# A nanobody against a Flavobacteriaceae gliding motility-associated C-terminal domain-containing protein

Target sequence: DNDGIPDYLDTDETVTIYNEFTPNGDGDNDTFYIEFIERYPNNNLEIYNRWGNLIYSKKGYDNTFKGVSNGRLNIDENSKLPVGTYFYVLDLGESGKEPLKGWLYINR

Starting nanobody, numbered sequentially along the chain: QVQLQESGGGLVQPGGSLRLSCAASGSTVSIDFMGWYRQPPGKQREWVATISEGGRPFYADSVKGRFAISRDNAKNTVYLQMNDLKPEDTAVYYCNAEAGSAESWGQGTQVTVSS

Here is the predicted structure of the unmutated complex.
């Protein structure tokens, strides 16, 4: 989906993924927002950087990713992720269905 | 503007192999991810494989174990080695690249698996 603007009337079977956000603390677009994700409580979200490293993983993703790594890499106080393009893999937990995947752009 | 040119498509018998190539040109920044999608006849375009700049591959379940994606960063080229091809792999295969939030697509190359 290339428009980035939500249309609440068009997304009634799966989720709507807003693939750019600005986790700069201004209260606007501060999280990776996935509309209707609450319908899929058994989901699993993984996010990878350009080098292929897992930088975020959450079972039961609930729109709380603010651009701070929680991946396998030893997390410290400076775990804010840099501006750039990341790759997400979102498994909605539905048997027989492939995970959703795509780009995630973190801007600040 | 990144420009992508696919090659390597063709007609092959079931069980055969093909190697697709996609060369990127015109990029002023590193290409974060490159990959392949395909559009089977009468179906929507579907994701096949992606490879990060660091070389980490990701695959759709339908091609795992049969397809291998690789990239040569010095040539800005991504490859898709397709083995054990099946009639359901018949599709137009499109190269895709993401650089600095800008997505680019190739024109597509036809792969036909038929006896």
């Amino acid at each position: 989906d290339n428009d980035g603007i939500p249309d609440y009337l068009d997304t009634d079977e799966t989720v709507t993924i807003y693939n750019e956000f600005t986790p700069n603390g201004d209260g606007d677009n501060d999280t990776f927002y996935i509309e209707f994700i609450e319908r899929y409580p058994n989901n699993n979200l993984e996010i990878y950087n350009r080098w292929g490293n897992l930088i975020y993983s959450k079972k039961g993703y609930d729109n709380t990713f603010k651009g701070v790594s929680n991946g396998r890499l030893n997390i410290d106080e400076n775990s804010k992720l840099p501006v750039g393009t990341y790759f997400y893999v979102l498994d909605l937990g539905e048997s027989g269905k492939e995970p959703l995947k795509g780009w995630l752009y973190i801007n600040r | 503007q990144v420009q992508l040119q696919e090659s390597g498509g063709g007609l092959v018998q079931p069980g055969g192999s093909l190697r697709l190539s996609c060369a990127a040109s015109g990029s002023t920044v590193s290409i974060d991810f490159m990959g392949w999608y395909r559009q089977p006849p009468g179906k929507q375009r579907e994701w096949v494989a992606t490879i990060s700049e660091g070389g980490r591959p990701f695959y759709a379940d339908s091609v795992k174990g049969r397809f291998a994606i690789s990239r040569d960063n010095a040539k800005n080229t991504v490859y898709l080695q397709m083995n054990d091809l099946k009639p359901e792999d018949t599709a137009v295969y499109y190269c895709n690249a993401e650089a600095g939030s800008a997505e680019s697509w190739g024109q597509g190359t036809q792969v036909t698996v038929s006896s």

Every structure and outcome here is computed, not measured.

## The CDR loops

We begin by changing the binder's glycine 54 to tyrosine, in CDR2. The starting design, our first reference, has no reliable pose, so glycine has no known partners. Under this mutation, predicted affinity goes down. The variant's placement is also uncertain, leaving no contacts to explain why.

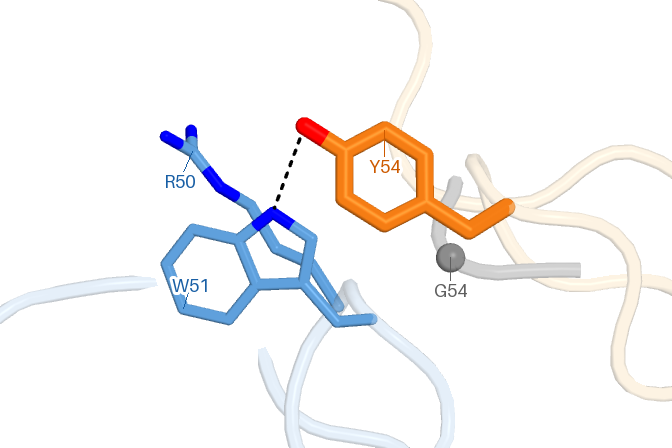
Glycine 54 to tyrosine with target Arg50 and Trp51; close-ups show old side chains gray, new ones orange and target residues blue. In every panel, a dashed line is a polar contact in that particular model; the description keeps to bonds found in a majority of the models.

Next, in CDR1, we take phenylalanine 33 to tyrosine, again without known partners. This is probably a worse binder. Neither version docks convincingly, so we cannot say what the added hydroxyl does.

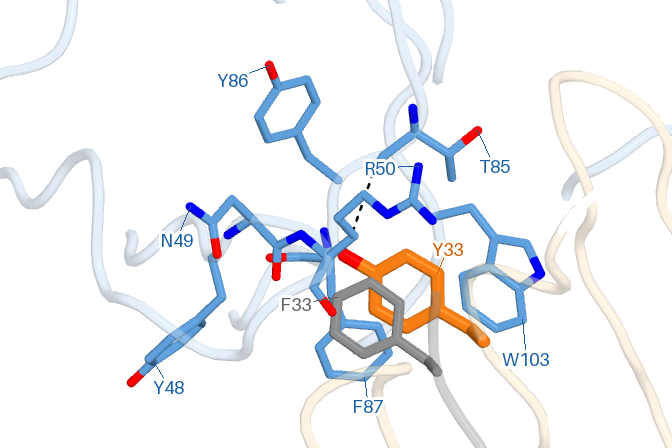
Phenylalanine 33 to tyrosine, with target residues including Arg50, Phe87 and Trp103.

Step three combines serine 30 to tyrosine, phenylalanine 58 to tyrosine and glutamate 103 to aspartate, one in each CDR, none with established contacts. The interface is likely worse than the reference's. The pose stays unresolved, and we cannot apportion blame.

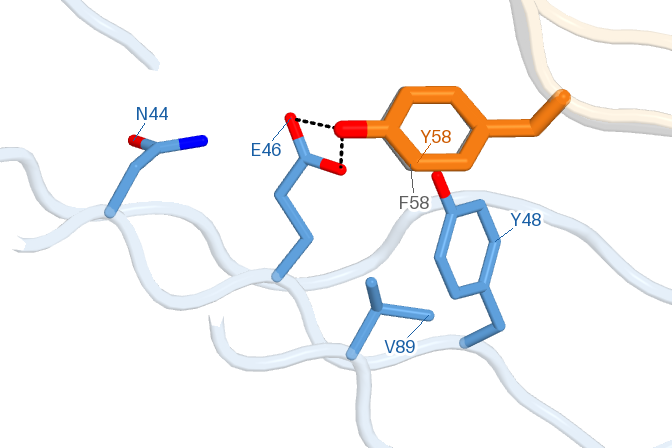
Phenylalanine 58 to tyrosine, the old binder laid onto the new pose, with target Asn44, Glu46, Tyr48 and Val89.

Now we change phenylalanine 58 to methionine, swapping a ring of unknown placement for a flexible chain. Checked in silico, it looks like a downgrade. Again, no trustworthy pose offers a reason.

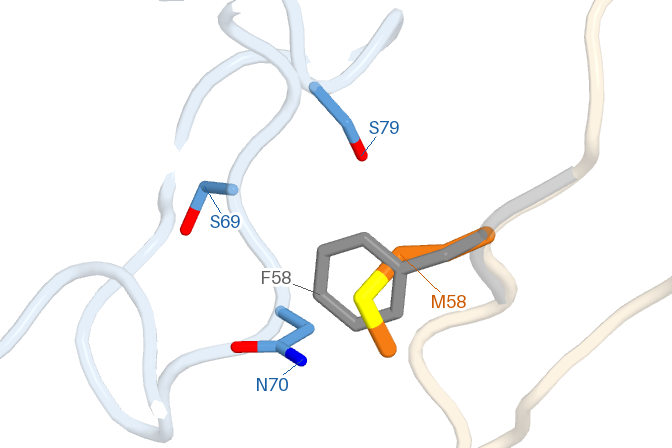
Phenylalanine 58 to methionine, the old binder laid onto the new pose, with target Ser69, Asn70 and Ser79.

## CDR2 and the facing surface

Step five changes glutamate 53 to leucine; the glutamate has no assignable contacts. This binder is predicted to be a stronger hit and becomes the reference. We now have a credible pose: Leu53 rests against target Arg50 and Trp51, and its backbone hydrogen bonds to that arginine's backbone. Leucine plausibly suits the tryptophan ring and the arginine's hydrocarbon stem better than a charged group does.

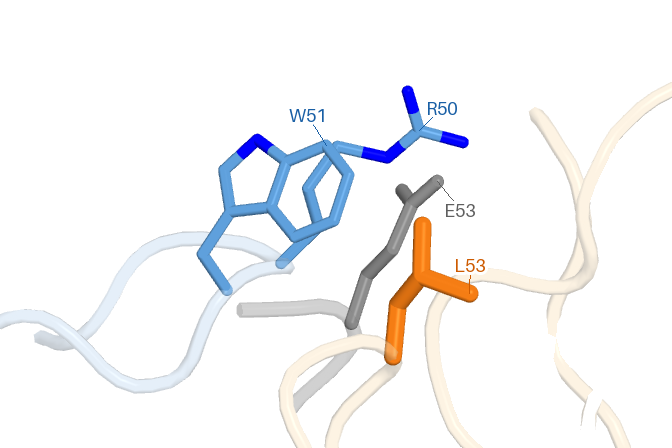
Glutamate 53 to leucine, with target Arg50 and Trp51.

With Leu53 carried forward, we try arginine 56 to leucine. The arginine lies against target Tyr48 and Gly52 and hydrogen bonds to the glycine's backbone. Under this mutation, computed affinity falls, so arginine stays. Leucine touches both residues, and binder Glu98 gains contact with target Thr85, but the hydrogen bond is gone. That missing donor is the likely cost.

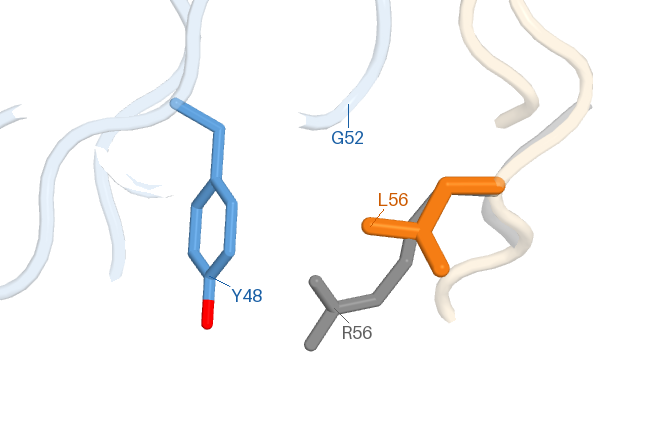
Arginine 56 to leucine, with target Tyr48 and Gly52.

Then comes threonine 50 to valine, where the binder touches target Phe87 and Trp103. This is probably a neutral change, and we keep threonine. The similarly shaped valine preserves both contacts, suggesting the hydroxyl matters little. Elsewhere, the backbone bond to target Thr85 shifts from binder Gly100 to Ser101, and binder Glu98 picks up target Thr85 and Tyr105.

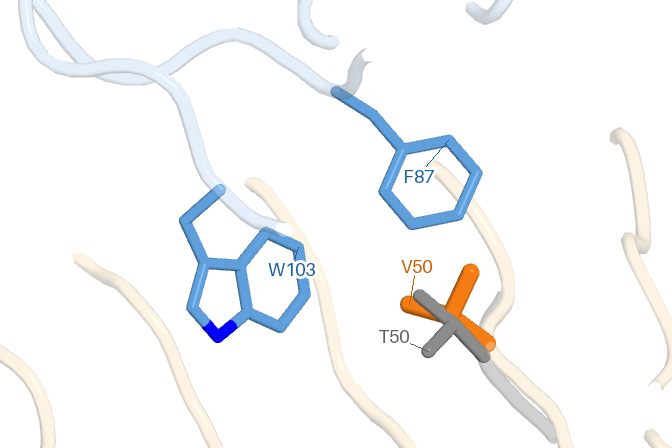
Threonine 50 to valine, with target Phe87 and Trp103.

## CDR1 and CDR3

Step eight brings valine 29 to serine, serine 30 to proline and glutamate 98 to isoleucine. Binder Val29 has no consistent partner, Ser30 grazes target Arg50, and Glu98 leans on target Trp103 while hydrogen bonding to it and Tyr105. The interface is likely better than the reference's, and all three mutations carry forward.

Ser29 still has no regular contact, and Pro30 still only brushes the arginine. Ile98 gives up the hydrogen bonds and nestles against target Thr85 and Trp103, while binder Ser52 loses a bond to the backbone of target Trp51. Nonpolar packing may help, or proline may stiffen CDR1, but this step cannot separate them.

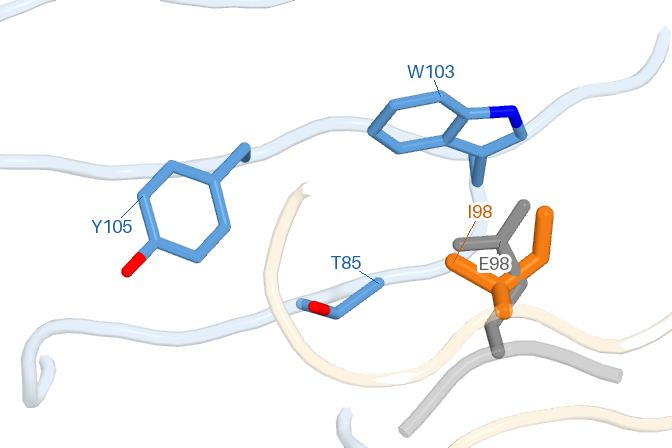
Glutamate 98 to isoleucine, with target Thr85, Trp103 and Tyr105.

## CDR2 and its neighbors

On this new reference, we revisit arginine 56 to leucine. Arginine still contacts target Tyr48 and Gly52, bonding to the latter's backbone. In silico, this looks like a downgrade. Leucine again keeps the packing without the bond, strengthening the inference that the bond matters.

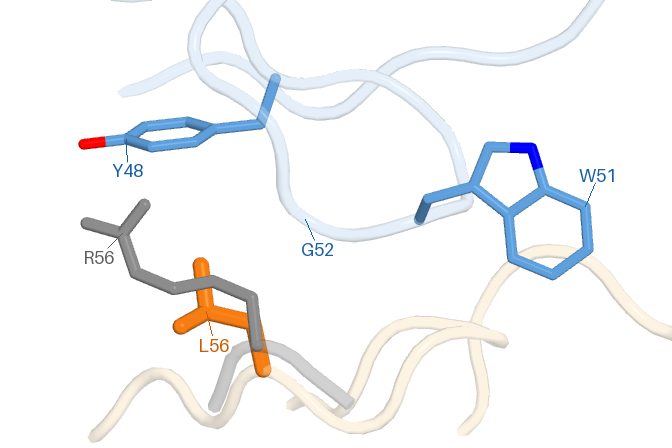
Arginine 56 to leucine, with target Tyr48, Trp51 and Gly52.

Now we take serine 52 to glutamate. This binder serine hydrogen bonds to the backbone of target Arg50. The variant is predicted to be a much weaker hit, and we discard it. It no longer docks reliably, perhaps because a negative charge sits badly near backbone carbonyls and aromatic rings.

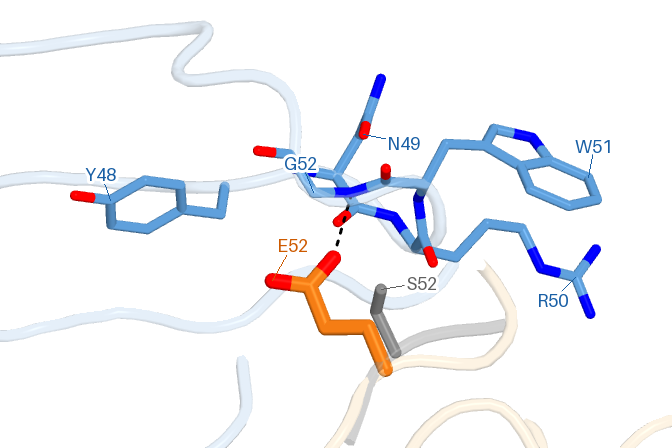
Serine 52 to glutamate, with the target's Tyr48 through Gly52.

Step eleven combines proline 30 to isoleucine, threonine 50 to serine and glycine 100 to serine. In the reference, these residues respectively skim target Arg50, touch Phe87 and make a backbone hydrogen bond to Thr85. Under these mutations, expected affinity drops, and the reference stands. The first two contacts persist, but Ser100 has no lasting partner. Losing glycine's backbone freedom could be responsible, though that mutation is never tested alone.

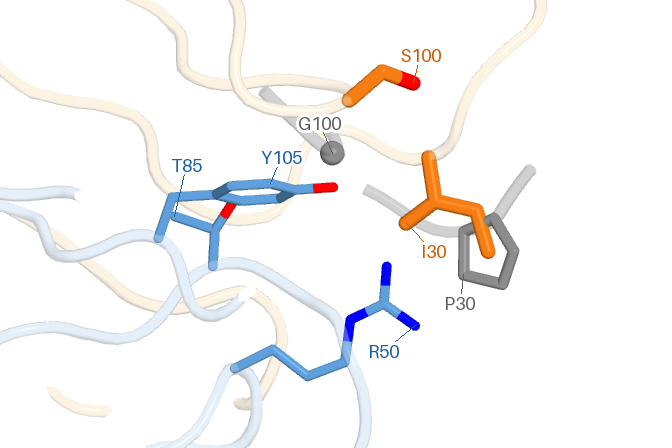
Glycine 100 to serine and proline 30 to isoleucine, with target Arg50, Thr85 and Tyr105.

We next try serine 52 to tyrosine, replacing the side chain that bonds to target Arg50's backbone. This is probably a far worse binder, so serine remains. The pose becomes uncertain; a large, rigid ring may simply not fit.

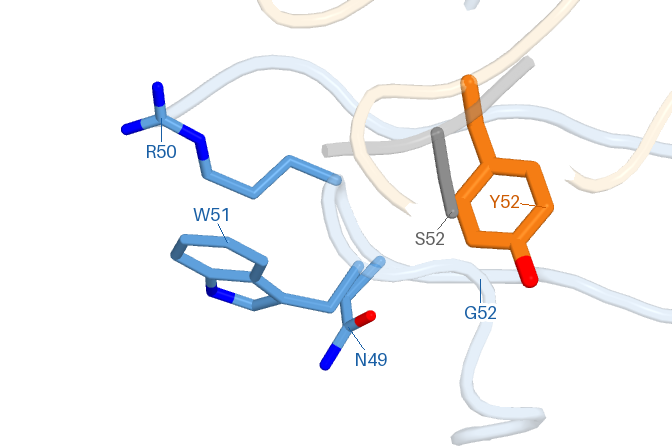
Serine 52 to tyrosine, with target Asn49, Arg50, Trp51 and Gly52.

At the same position comes serine 52 to leucine, again starting from that bond to target Arg50. The interface is likely better than the reference's, and we adopt the mutation. Leu52 trades the bond for packing against target Phe87. Binder Phe33 gains target Trp103, while Ile98 loses target Thr85.

So the serine's bond is dispensable. Taken together, the substitutions suggest room for a medium, nonpolar side chain, but not for glutamate's charge or tyrosine's bulk.

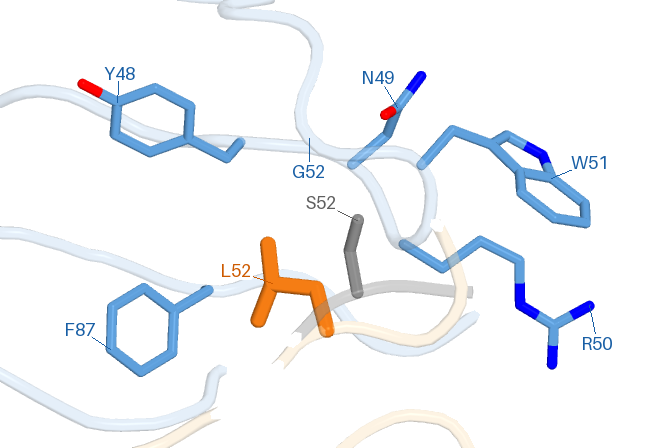
Serine 52 to leucine, with target Phe87 and Tyr48 through Gly52.

## Across the aromatic face

Step fourteen joins phenylalanine 33 to arginine, leucine 53 to phenylalanine and glutamate 103 to aspartate. Binder Phe33 touches target Arg50, Thr85, Tyr86, Phe87 and Trp103. Leu53 holds target Arg50 and Trp51, with its backbone bond to the former, and Glu103 just reaches target Trp103.

Checked computationally, this looks like a major downgrade, and we set it aside. No dependable pose survives. Replacing a well-surrounded ring with a positive charge near target Arg50 is a plausible cause, but the other mutations may contribute.

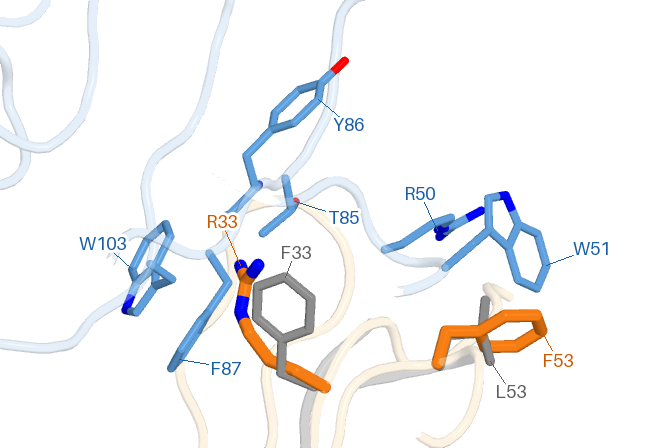
Phenylalanine 33 to arginine and leucine 53 to phenylalanine, laid onto the earlier pose, with target residues including Arg50, Trp51 and Phe87.

Next we combine glycine 54 to leucine, arginine 56 to lysine and phenylalanine 58 to isoleucine. Binder Gly54 bonds backbone to backbone with target Arg50, Arg56 has its packing and bond at target Tyr48 and Gly52, and Phe58 covers target Tyr48, Phe87 and Val89. This binder is predicted to be a far weaker hit, leaving the reference unchanged. Its placement is unclear. Crowding at 54, altered bonding at 56 or losing the ring at 58 could each be involved.

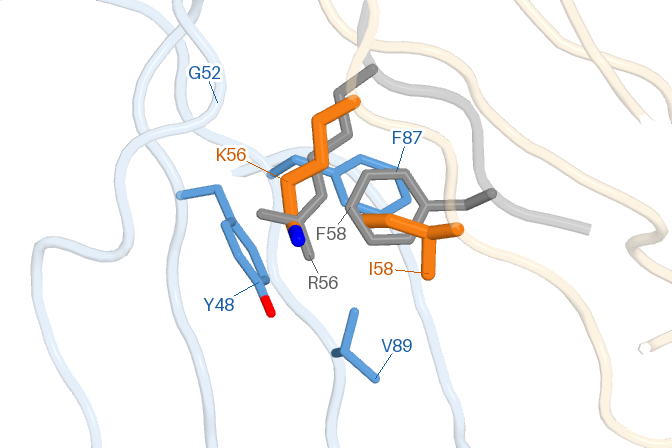
Phenylalanine 58 to isoleucine and arginine 56 to lysine, with target Tyr48, Gly52, Phe87 and Val89.

In CDR3, we change isoleucine 98 to tryptophan, where isoleucine rests on target Trp103. Under this mutation, modelled affinity falls sharply, so isoleucine stays. Tryptophan touches the same partner, and the contacts do not explain the drop; its bulk may strain the loop.

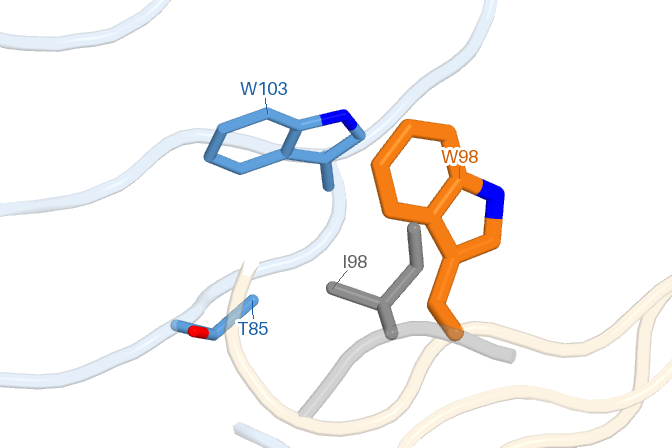
Isoleucine 98 to tryptophan, with target Thr85 and Trp103.

## The whole interface

The best design comes from step thirteen and carries Ser29, Pro30, Leu52, Leu53 and Ile98. It is predicted to bind far better than the start, with moderate confidence in its interface.

Final sequence: QVQLQESGGGLVQPGGSLRLSCAASGSTSPIDFMGWYRQPPGKQREWVATILLGGRPFYADSVKGRFAISRDNAKNTVYLQMNDLKPEDTAVYYCNAIAGSAESWGQGTQVTVSS

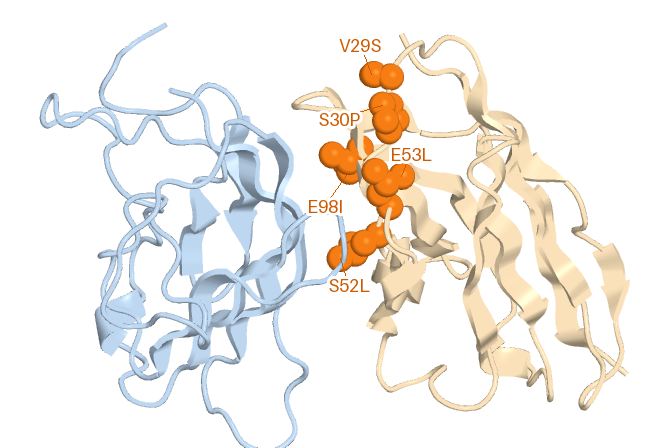
The final complex, with the target pale blue, the binder pale orange and side chains that differ from the start as orange spheres.

The predictions favor nonpolar coverage of the target's aromatic strands. Binder Phe33, Thr50, Leu52 and Phe58 gather around target Phe87, with valine an equal alternative at 50. Binder Ile98 meets target Trp103, and framework Trp47 meets target Lys101.

At the target's Arg50 to Gly52 loop, they favor leucine at binder position 53, glycine at 54 and arginine at 56, pairing packing with hydrogen bonds to the target's backbone. Binder Asp32 adds a salt bridge to target Arg50, and Gly100 a backbone bond to target Thr85, though neither is tested alone.

They disfavor glutamate or tyrosine at binder position 52, glutamate at 53, leucine at 56 and tryptophan at 98. Overall, the modelled target prefers medium-sized hydrophobic side chains against its rings, with polar groups placed where they have a partner.